# Substitutions in an antibody Fv modelled against a PemK/MazF family toxin

The target is a type II toxin-antitoxin system PemK/MazF family toxin from Neglectibacter timonensis.

Target sequence: MIDVTIQTGDMYWCDLGAGGDSDKIRKMRPVIVVKCEQNSTLAHVVPLTGNPHKPRNLRHITIMGYGLHKPSTTLIEQVCLVEKASLNGRIGSIRGTEELEQILTCLAQYFSPDAA

Starting Fv, numbered sequentially along each chain: VH: QVQLQESGPGLVKPSETLSLTCTVSGGSISSSNVLLGWIRQPPGKGLEWIGSIDHRGSTNYNPSLKSRVTISVDTSKNQFSLKMNSMTAADTAVYYCARILLVALSPDGKRIISWVAYWGQGTLVTVSS VL: QSALTQPPSVSGAPGQRVAISCTGSSALISSRVLVHWYQQLPRTAPKLLIYGISLRRSGVPDRFSGSQSGTSASLVITGLQPEDEADYFCQSNDRNTNAIVFGTGTKVTVL

Predicted starting complex, target first:
Amino acid sequence: MIDVTIQTGDMYWCDLGAGGDSDKIRKMRPVIVVKCEQNSTLAHVVPLTGNPHKPRNLRHITIMGYGLHKPSTTLIEQVCLVEKASLNGRIGSIRGTEELEQILTCLAQYFSPDAA
Amino acid sequence: QVQLQESGPGLVKPSETLSLTCTVSGGSISSSNVLLGWIRQPPGKGLEWIGSIDHRGSTNYNPSLKSRVTISVDTSKNQFSLKMNSMTAADTAVYYCARILLVALSPDGKRIISWVAYWGQGTLVTVSS
Amino acid sequence: QSALTQPPSVSGAPGQRVAISCTGSSALISSRVLVHWYQQLPRTAPKLLIYGISLRRSGVPDRFSGSQSGTSASLVITGLQPEDEADYFCQSNDRNTNAIVFGTGTKVTVL
């Protein structure tokens, strides 16, 4: 019996699809799970990039460690829905960390509607 | 596990300067998404933010206290400090140092949301002649 | 910090529901400025309970919940326990200055 114990803050390699036709190996990207329900085959994830951005966007939080080989920057606006089955290869977890609190707060603000 | 500890005198004479230091263990004070702050609470009363300092030394102070407050950081000792001039009996309070997390609301970081993730245990400062 | 107003006290028996309001100007509570909540047990430092409106700190029971609408925020405790007897403070940022602003505080009494 395989128990799917994916939790918010867990990081995985994920096949997000839409890569360049000439580089299918580079379709895999690290992602952070930000919402996941046990009774669903789906999870919401935020992708990570290892490429420094110019100019720096200070809304994007950079994570180092936790199983990542290099500094990895959140692309908070690219939060997306994936199949849990596409989460392939666990990297590590940021559960209980300051970085997760900051990432979740960014998402909370990003989706906040204007008050009536 | 980040821990903060206040140190300094518990008694200050009126008109003199309060000087407090906070020592941080279990975490670096040099993170760009962290502020280091001071908050006080008069006995039996509410919480008042005094001010904050970021990793570059940039400060933001409570406007009602700004004229007499200086916050500084010493990264070599993983410490930050509060100086408050012209103390009066109204300044008698428990003083907390704080590790404050922030997220930017804009790409340039000028607007932020911030909250206190870790508090020191607090030190009572009494202003009495 | 009179700008974030909370009731001075609320009370409930064990197992009951209590709610704590936090109200302020649109500079202090809006879709762009989120409310956080702290619990202060007697003679201890405050600790973070709820951040970013409704996100519970690791280890905080799910009987604590937060919400925000318009210029008002609320902390709700269901299934009230004796250990919940404490002072509770809301906190936000001033949208114009980034200043940290605390609410006036609410004492929760468990009867």
């Amino acid at each position: 019996m395989i128990d799917v114990t994916i939790q918010t803050g867990d990081m995985y390699w994920c096949d997000l699809g839409a890569g360049g036709d000439s580089d299918k190996i580079r379709k895999m990207r690290p992602v952070i799970v930000v919402k996941c329900e046990q009774n669903s085959t789906l999870a919401h994830v935020v992708p990570l990039t290892g490429n420094p951005h110019k100019p720096r966007n200070l809304r994007h939080i950079t994570i180092m460690g936790y199983g990542l080989h290099k500094p990895s920057t959140t692309l908070i606006e690219q939060v997306c829905l994936v199949e849990k089955a596409s989460l392939n290869g666990r990297i590590g977890s940021i559960r209980g960390t300051e970085e997760l609190e900051q990432i979740l707060t960014c998402l909370a603000q990003y989706f906040s509607p204007d008050a009536a | 596990q980040v821990q903060l500890q206040e140190s300094g005198p518990g008694l200050v004479k009126p008109s003199e300067t309060l000087s407090l230091t906070c020592t941080v263990s279990g975490g670096s004070i040099s993170s760009s998404n962290v502020l280091l702050g001071w908050i006080r609470q008069p006995p039996g009363k509410g919480l008042e933010w005094i001010g904050s300092i970021d990793h570059r030394g940039s400060t933001n102070y409570n406007p009602s206290l700004k004229s007499r407050v200086t916050i500084s950081v010493d990264t070599s000792k993983n410490q930050f400090s509060l100086k408050m001039n012209s103390m009066t009996a109204a300044d008698t309070a428990v003083y907390y140092c704080a590790r404050i997390l922030l997220v930017a609301l804009s790409p340039d970081g000028k607007r932020i949301i911030s909250w206190v993730a870790y508090w020191g245990q607090g030190t009572l400062v009494t202003v009495s002649s | 910090q009179s700008a974030l107003t909370q009731p001075p006290s609320v009370s409930g028996a064990p197992g009951q529901r209590v709610a704590i309001s936090c109200t302020g100007s649109s500079a202090l509570i809006s879709s762009r400025v989120l409310v956080h909540w702290y619990q202060q047990l007697p003679r201890t430092a405050p600790k973070l309970l709820i951040y970013g409106i409704s996100l519970r700190r690791s280890g905080v029971p799910d009987r604590f919940s937060g919400s925000q609408s318009g210029t008002s925020a609320s902390l709700v405790i269901t299934g009230l326990q004796p250990e919940d007897e404490a002072d509770y403070f809301c906190q936000s940022n001033d949208r114009n200055t980034n200043a940290i602003v605390f609410g006036t505080g609410t004492k929760v009494t468990v009867l």

All structures and binding effects described here are computational predictions, not measurements.

## Round 1: heavy A104V + light Y51Q

With heavy A104V + light Y51Q, predicted binding goes down sharply. Heavy Ala104, in CDR-H3, packs against target Leu58 and Arg59, whereas valine only grazes Leu58, and nearby heavy Pro107 loses its backbone hydrogen bond to that leucine. In the light framework, Gln51 keeps the tyrosine's contact with target Glu101 and adds hydrogen bonds to its backbone and to Thr105. Loosened loop contacts may outweigh these gains, and the starting sequence remains the working design.

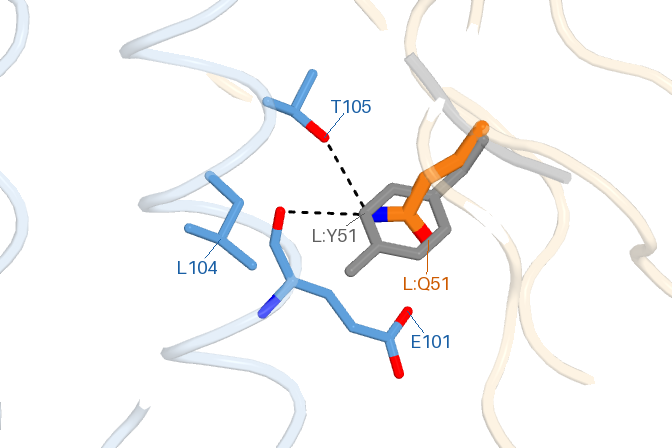
Light Y51Q near target Glu101, Leu104 and Thr105, with the old side chain gray, the new one orange and target residues blue. Dashes in these pictures mark polar contacts in a single prediction; a bond that most other predictions lack is treated as absent in the text.

## Round 2: heavy S32D + heavy A117S

For the heavy S32D + A117S variant, the modelled interface binds better. Heavy Ser32, in CDR-H1, has no stable contact, but aspartate forms a salt bridge with target Arg56. In CDR-H3, heavy Ala117 only brushes target Glu101, while the serine hydroxyl hydrogen-bonds to Glu98. Both give a charged target residue a polar partner, so either may contribute, although heavy Trp115 loses its hydrogen bond to target Glu101. Both enter the working design.

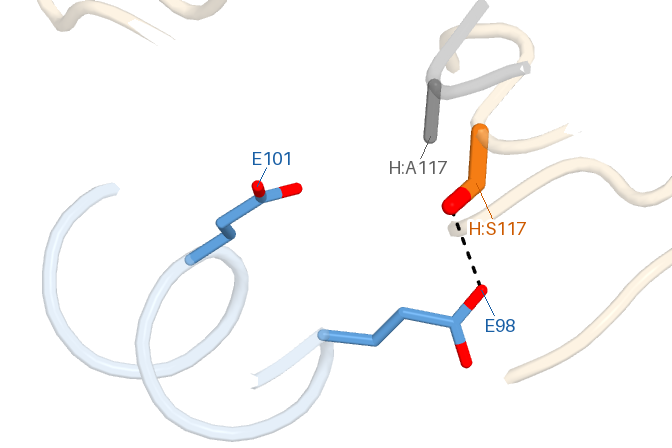
Heavy A117S beside target Glu98 and Glu101.

## Round 3: light L55A

For light L55A, the model expects binding to rise. This CDR-L2 leucine now only skims target Leu104 and Thr105, and alanine makes no lasting contact. Heavy Trp115 regains its hydrogen bond to target Glu101, suggesting that removing unproductive bulk lets neighbouring residues settle. The substitution is retained.

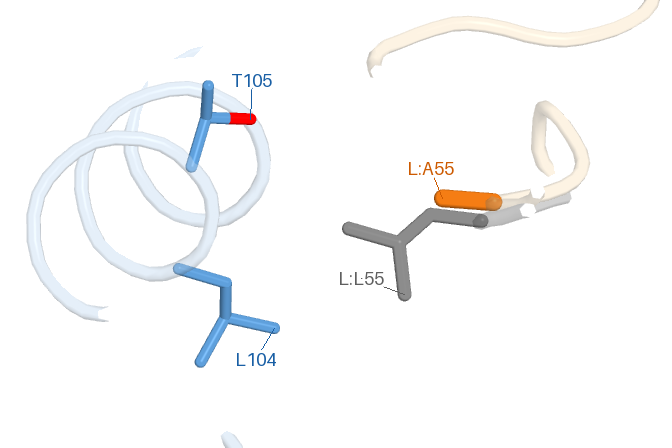
Light L55A with target Leu104 and Thr105.

## Round 4: heavy D32F + light L34D

With heavy D32F + light L34D, predicted binding stays roughly where it is. Heavy Phe32 trades the salt bridge for packing against target Arg56 and Leu58. In CDR-L1, light Asp34 hydrogen-bonds to target Gln109 where leucine packs against it. The exchanges may balance out, and neither is adopted.

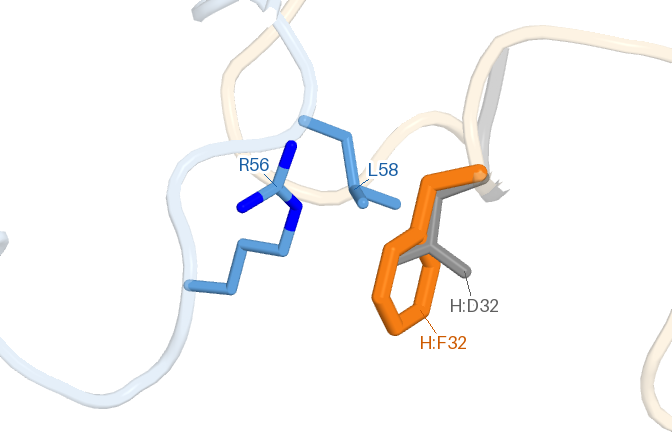
Heavy D32F beside target Arg56 and Leu58.

## Round 5: heavy R99H + heavy P107R

The heavy R99H + P107R variant is predicted to bind far worse. At heavy position 99 in CDR-H3, the shorter, mostly neutral histidine loses arginine's salt bridge and packing with target Glu98, and heavy Ser117 also disengages from that glutamate. Heavy Arg107 keeps the backbone bond to target Leu58 but brings positive charge close to Arg59. Lost attraction and added repulsion are both plausible causes. The pair is discarded.

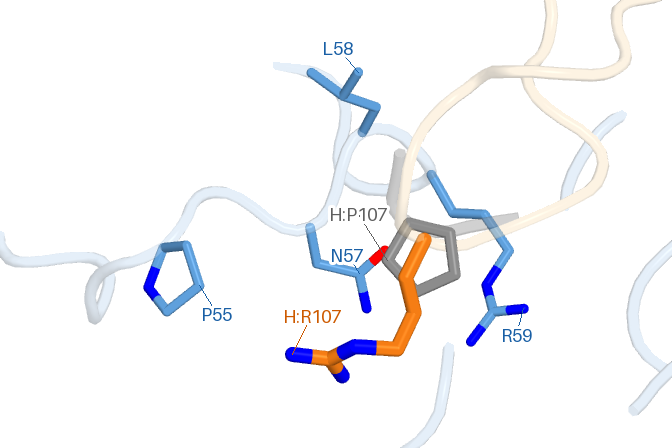
Heavy P107R near target Pro55, Asn57, Leu58 and Arg59.

## Round 6: heavy D32L + heavy L105A

For heavy D32L + L105A, the model expects binding to fall. Heavy Leu32 gives up the salt bridge to target Arg56 without achieving the packing seen with phenylalanine. In CDR-H3, heavy Ala105 scarcely reaches target Gln109, on which leucine rests, and heavy Pro107 detaches from target Asn57 and Leu58. Nothing appears to compensate, and the working design is unchanged.

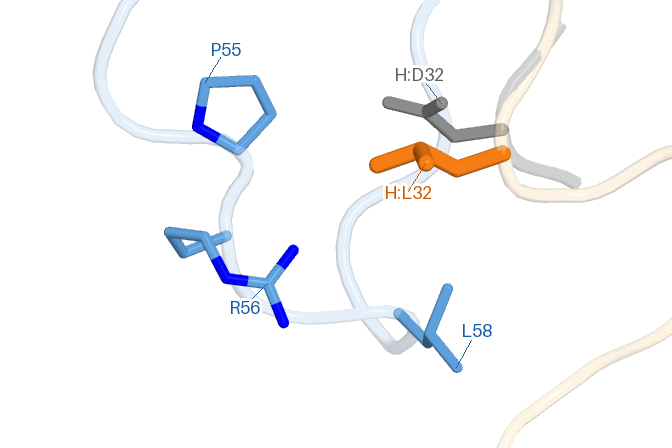
Heavy D32L near target Pro55, Arg56 and Leu58.

## Round 7: light Y51E + light R57V

With light Y51E + R57V, predicted binding drops steeply. In the working design, light Tyr51 packs against target Glu101 and light Arg57, in CDR-L2, forms a salt bridge with it. The variant cannot be placed reliably on the target, so its contacts are unknown. Removing a positive charge and adding a negative one near a glutamate is probably unfavorable. Neither substitution is kept.

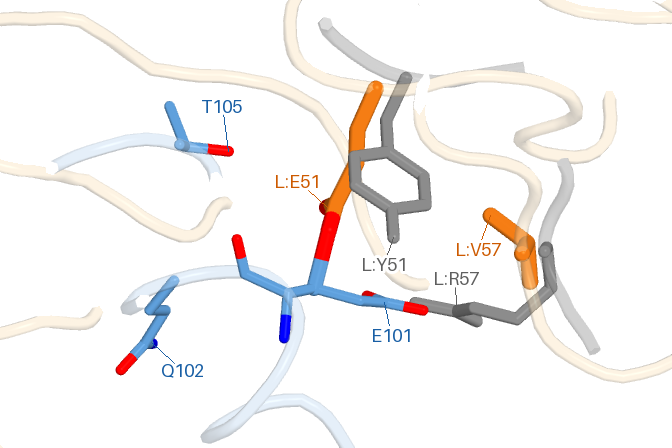
Light Y51E + R57V with target Glu101, Gln102 and Thr105.

## Round 8: heavy P107E

For the heavy P107E variant, the modelled interface binds about as well as before. Glutamate preserves proline's contact with target Asn57 and backbone bond to Leu58, and forms salt bridges with Lys54 and Arg59. The charge suits this basic loop, but the cost of desolvation or of losing proline's rigidity may cancel the gain. Proline stays.

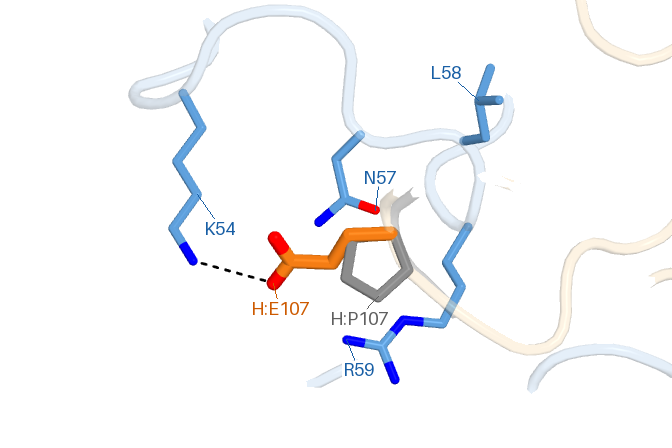
Heavy P107E among target Lys54, Asn57, Leu58 and Arg59.

## Round 9: heavy R99K

For heavy R99K, the model expects binding to hold. Lysine reproduces both the packing and the salt bridge with target Glu98, suggesting that either long, positive side chain serves here. The working design keeps arginine.

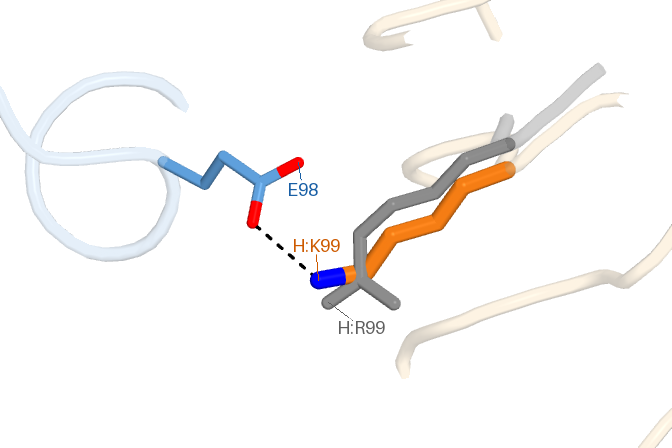
Heavy R99K beside target Glu98.

## Round 10: heavy S106D + light S31V

With heavy S106D + light S31V, predicted binding goes up. In CDR-L1, light Val31 replaces serine's hydrogen bond to the backbone of target Pro113 with packing against that residue, a suitable nonpolar pairing. Heavy Asp106, in CDR-H3, touches target Leu58 and Arg59 as faintly as serine does, while heavy Ala104 loses contact with that arginine. The aspartate might add longer-range attraction to the basic loop, but the two effects cannot be separated. Both are carried forward.

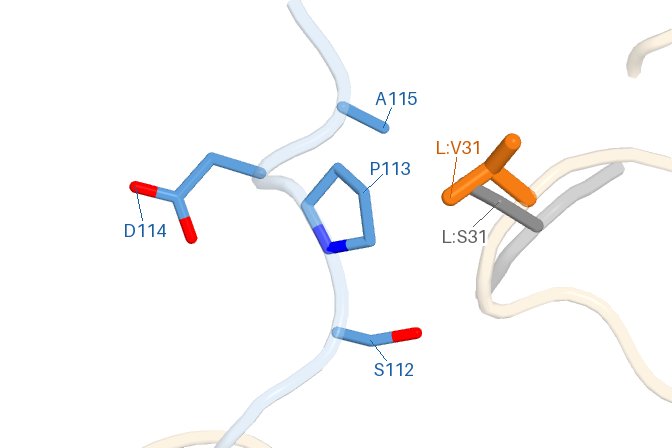
Light S31V near target Ser112, Pro113, Asp114 and Ala115.

## Round 11: heavy A104Q

The heavy A104Q variant is predicted to bind worse. Glutamine packs against target Leu58 just as alanine does, so the contacts do not explain the decline. Together with the valine variant, the result hints at a preference for a small residue. Alanine is kept.

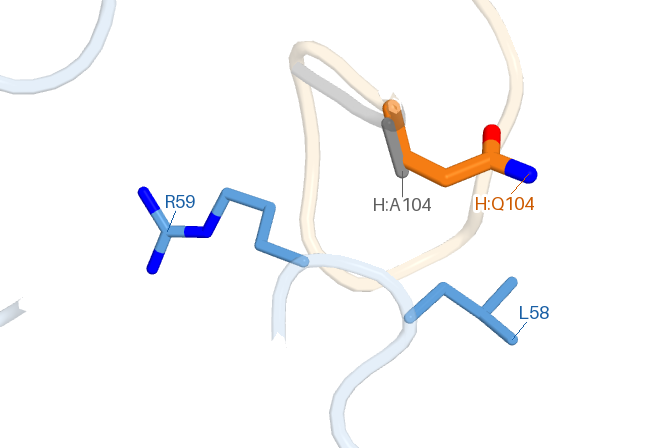
Heavy A104Q beside target Leu58 and Arg59.

## Round 12: heavy R99G + heavy L101R

For heavy R99G + L101R, the model expects binding to fall sharply. Heavy Gly99 offers target Glu98 no partner, although light Arg57 now bridges to it. In CDR-H3, heavy Arg101 forms a salt bridge with target Glu99 and keeps leucine's packing on Gln102, but not on Glu98. Heavy Trp115 loses its contacts with target Glu101 and Thr105. The relocated salt bridges apparently cannot offset this disruption, and the pair is dropped.

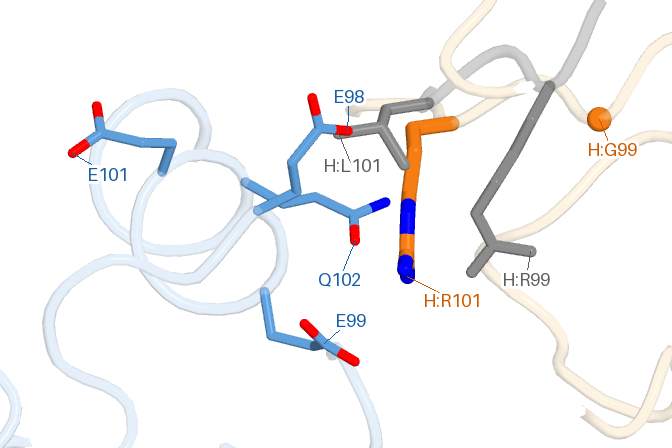
Heavy R99G + L101R with target Glu98, Glu99, Glu101 and Gln102.

## Round 13: heavy Y118R + light R57Y

With heavy Y118R + light R57Y, predicted binding goes down. Heavy Tyr118, in CDR-H3, packs against target Glu98, whereas arginine hardly meets it despite the complementary charge. Light Tyr57 lies against target Glu101 but cannot form arginine's salt bridge. Either loss could be responsible, and the working design stands.

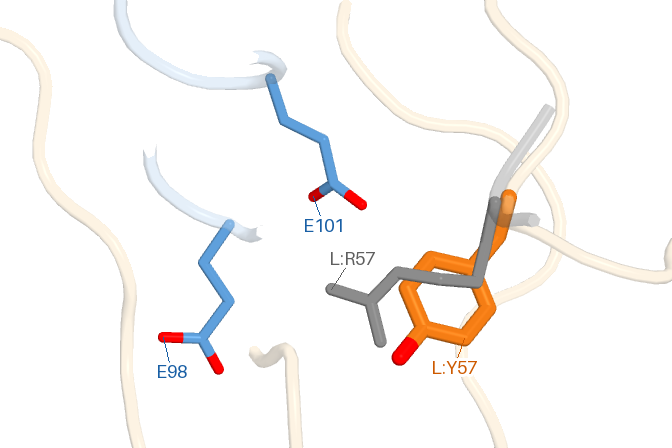
Light R57Y near target Glu98 and Glu101.

## Round 14: heavy L105G + light Y51F

For the heavy L105G + light Y51F variant, the modelled interface binds worse. Light Phe51 packs against target Glu101 as tyrosine does. Heavy Gly105 exchanges leucine's packing on target Gln109 for a backbone hydrogen bond, while the backbone bonds from heavy Leu102 to target Gln102 and from heavy Pro107 to target Leu58 disappear. The latter is also lost in the Ala105 variant, suggesting that leucine helps position CDR-H3, though neither change is tested alone. The pair is not adopted.

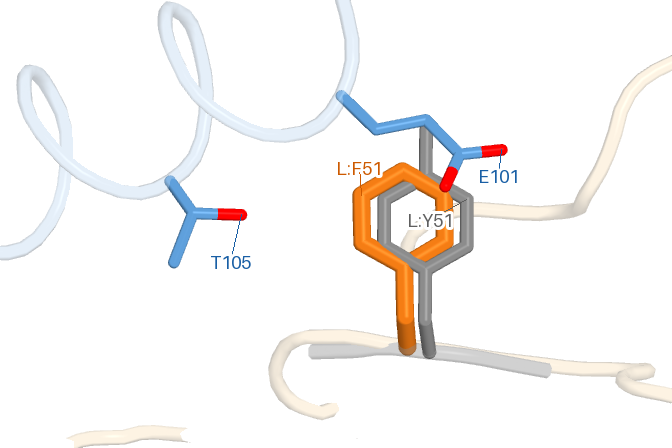
Light Y51F beside target Glu101 and Thr105.

## Final design

The best design carries heavy S32D + S106D + A117S and light S31V + L55A. Its interface is modelled with confidence, and it is predicted to bind far better than the starting Fv.

Final sequence: VH: QVQLQESGPGLVKPSETLSLTCTVSGGSISSDNVLLGWIRQPPGKGLEWIGSIDHRGSTNYNPSLKSRVTISVDTSKNQFSLKMNSMTAADTAVYYCARILLVALDPDGKRIISWVSYWGQGTLVTVSS VL: QSALTQPPSVSGAPGQRVAISCTGSSALISVRVLVHWYQQLPRTAPKLLIYGISARRSGVPDRFSGSQSGTSASLVITGLQPEDEADYFCQSNDRNTNAIVFGTGTKVTVL

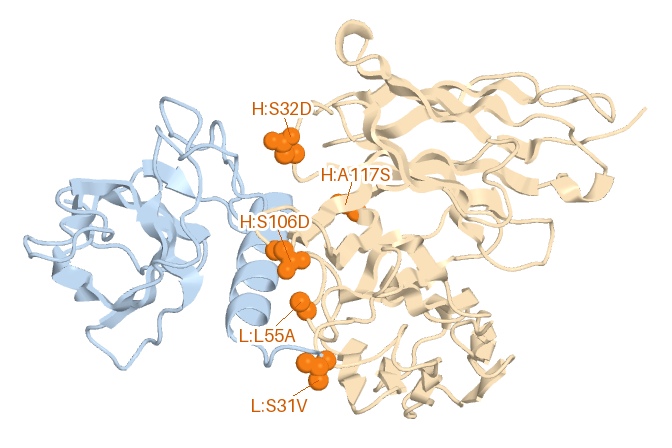
The final complex, with the target pale blue, the binder pale orange and side chains that differ from the start as orange spheres.

## What the predictions favor

On the target's helical face, the predictions favor positive partners for the glutamates: arginine or lysine at heavy 99 for Glu98, and arginine at light 57 for Glu101. Heavy Ser117 adds a hydrogen bond. Hydrophobic and aromatic side chains cover the same face, notably heavy Leu101, Val103, Trp115 and Tyr118 and light Tyr51, with heavy Leu105 against target Gln109.

The target's basic loop from Lys54 to Arg59 accommodates acidic residues at heavy 32 and 106, and either proline or glutamate at heavy 107 preserves the backbone bond to target Leu58. Alanine is favored at heavy 104 and light 55, and the best design places light Val31 against target Pro113.

The predictions argue against enlarging heavy 104, shortening heavy 105, removing the positive charge at heavy 99 or light 57, and placing like charges together. Most of this evidence comes from paired substitutions, so individual contributions remain uncertain.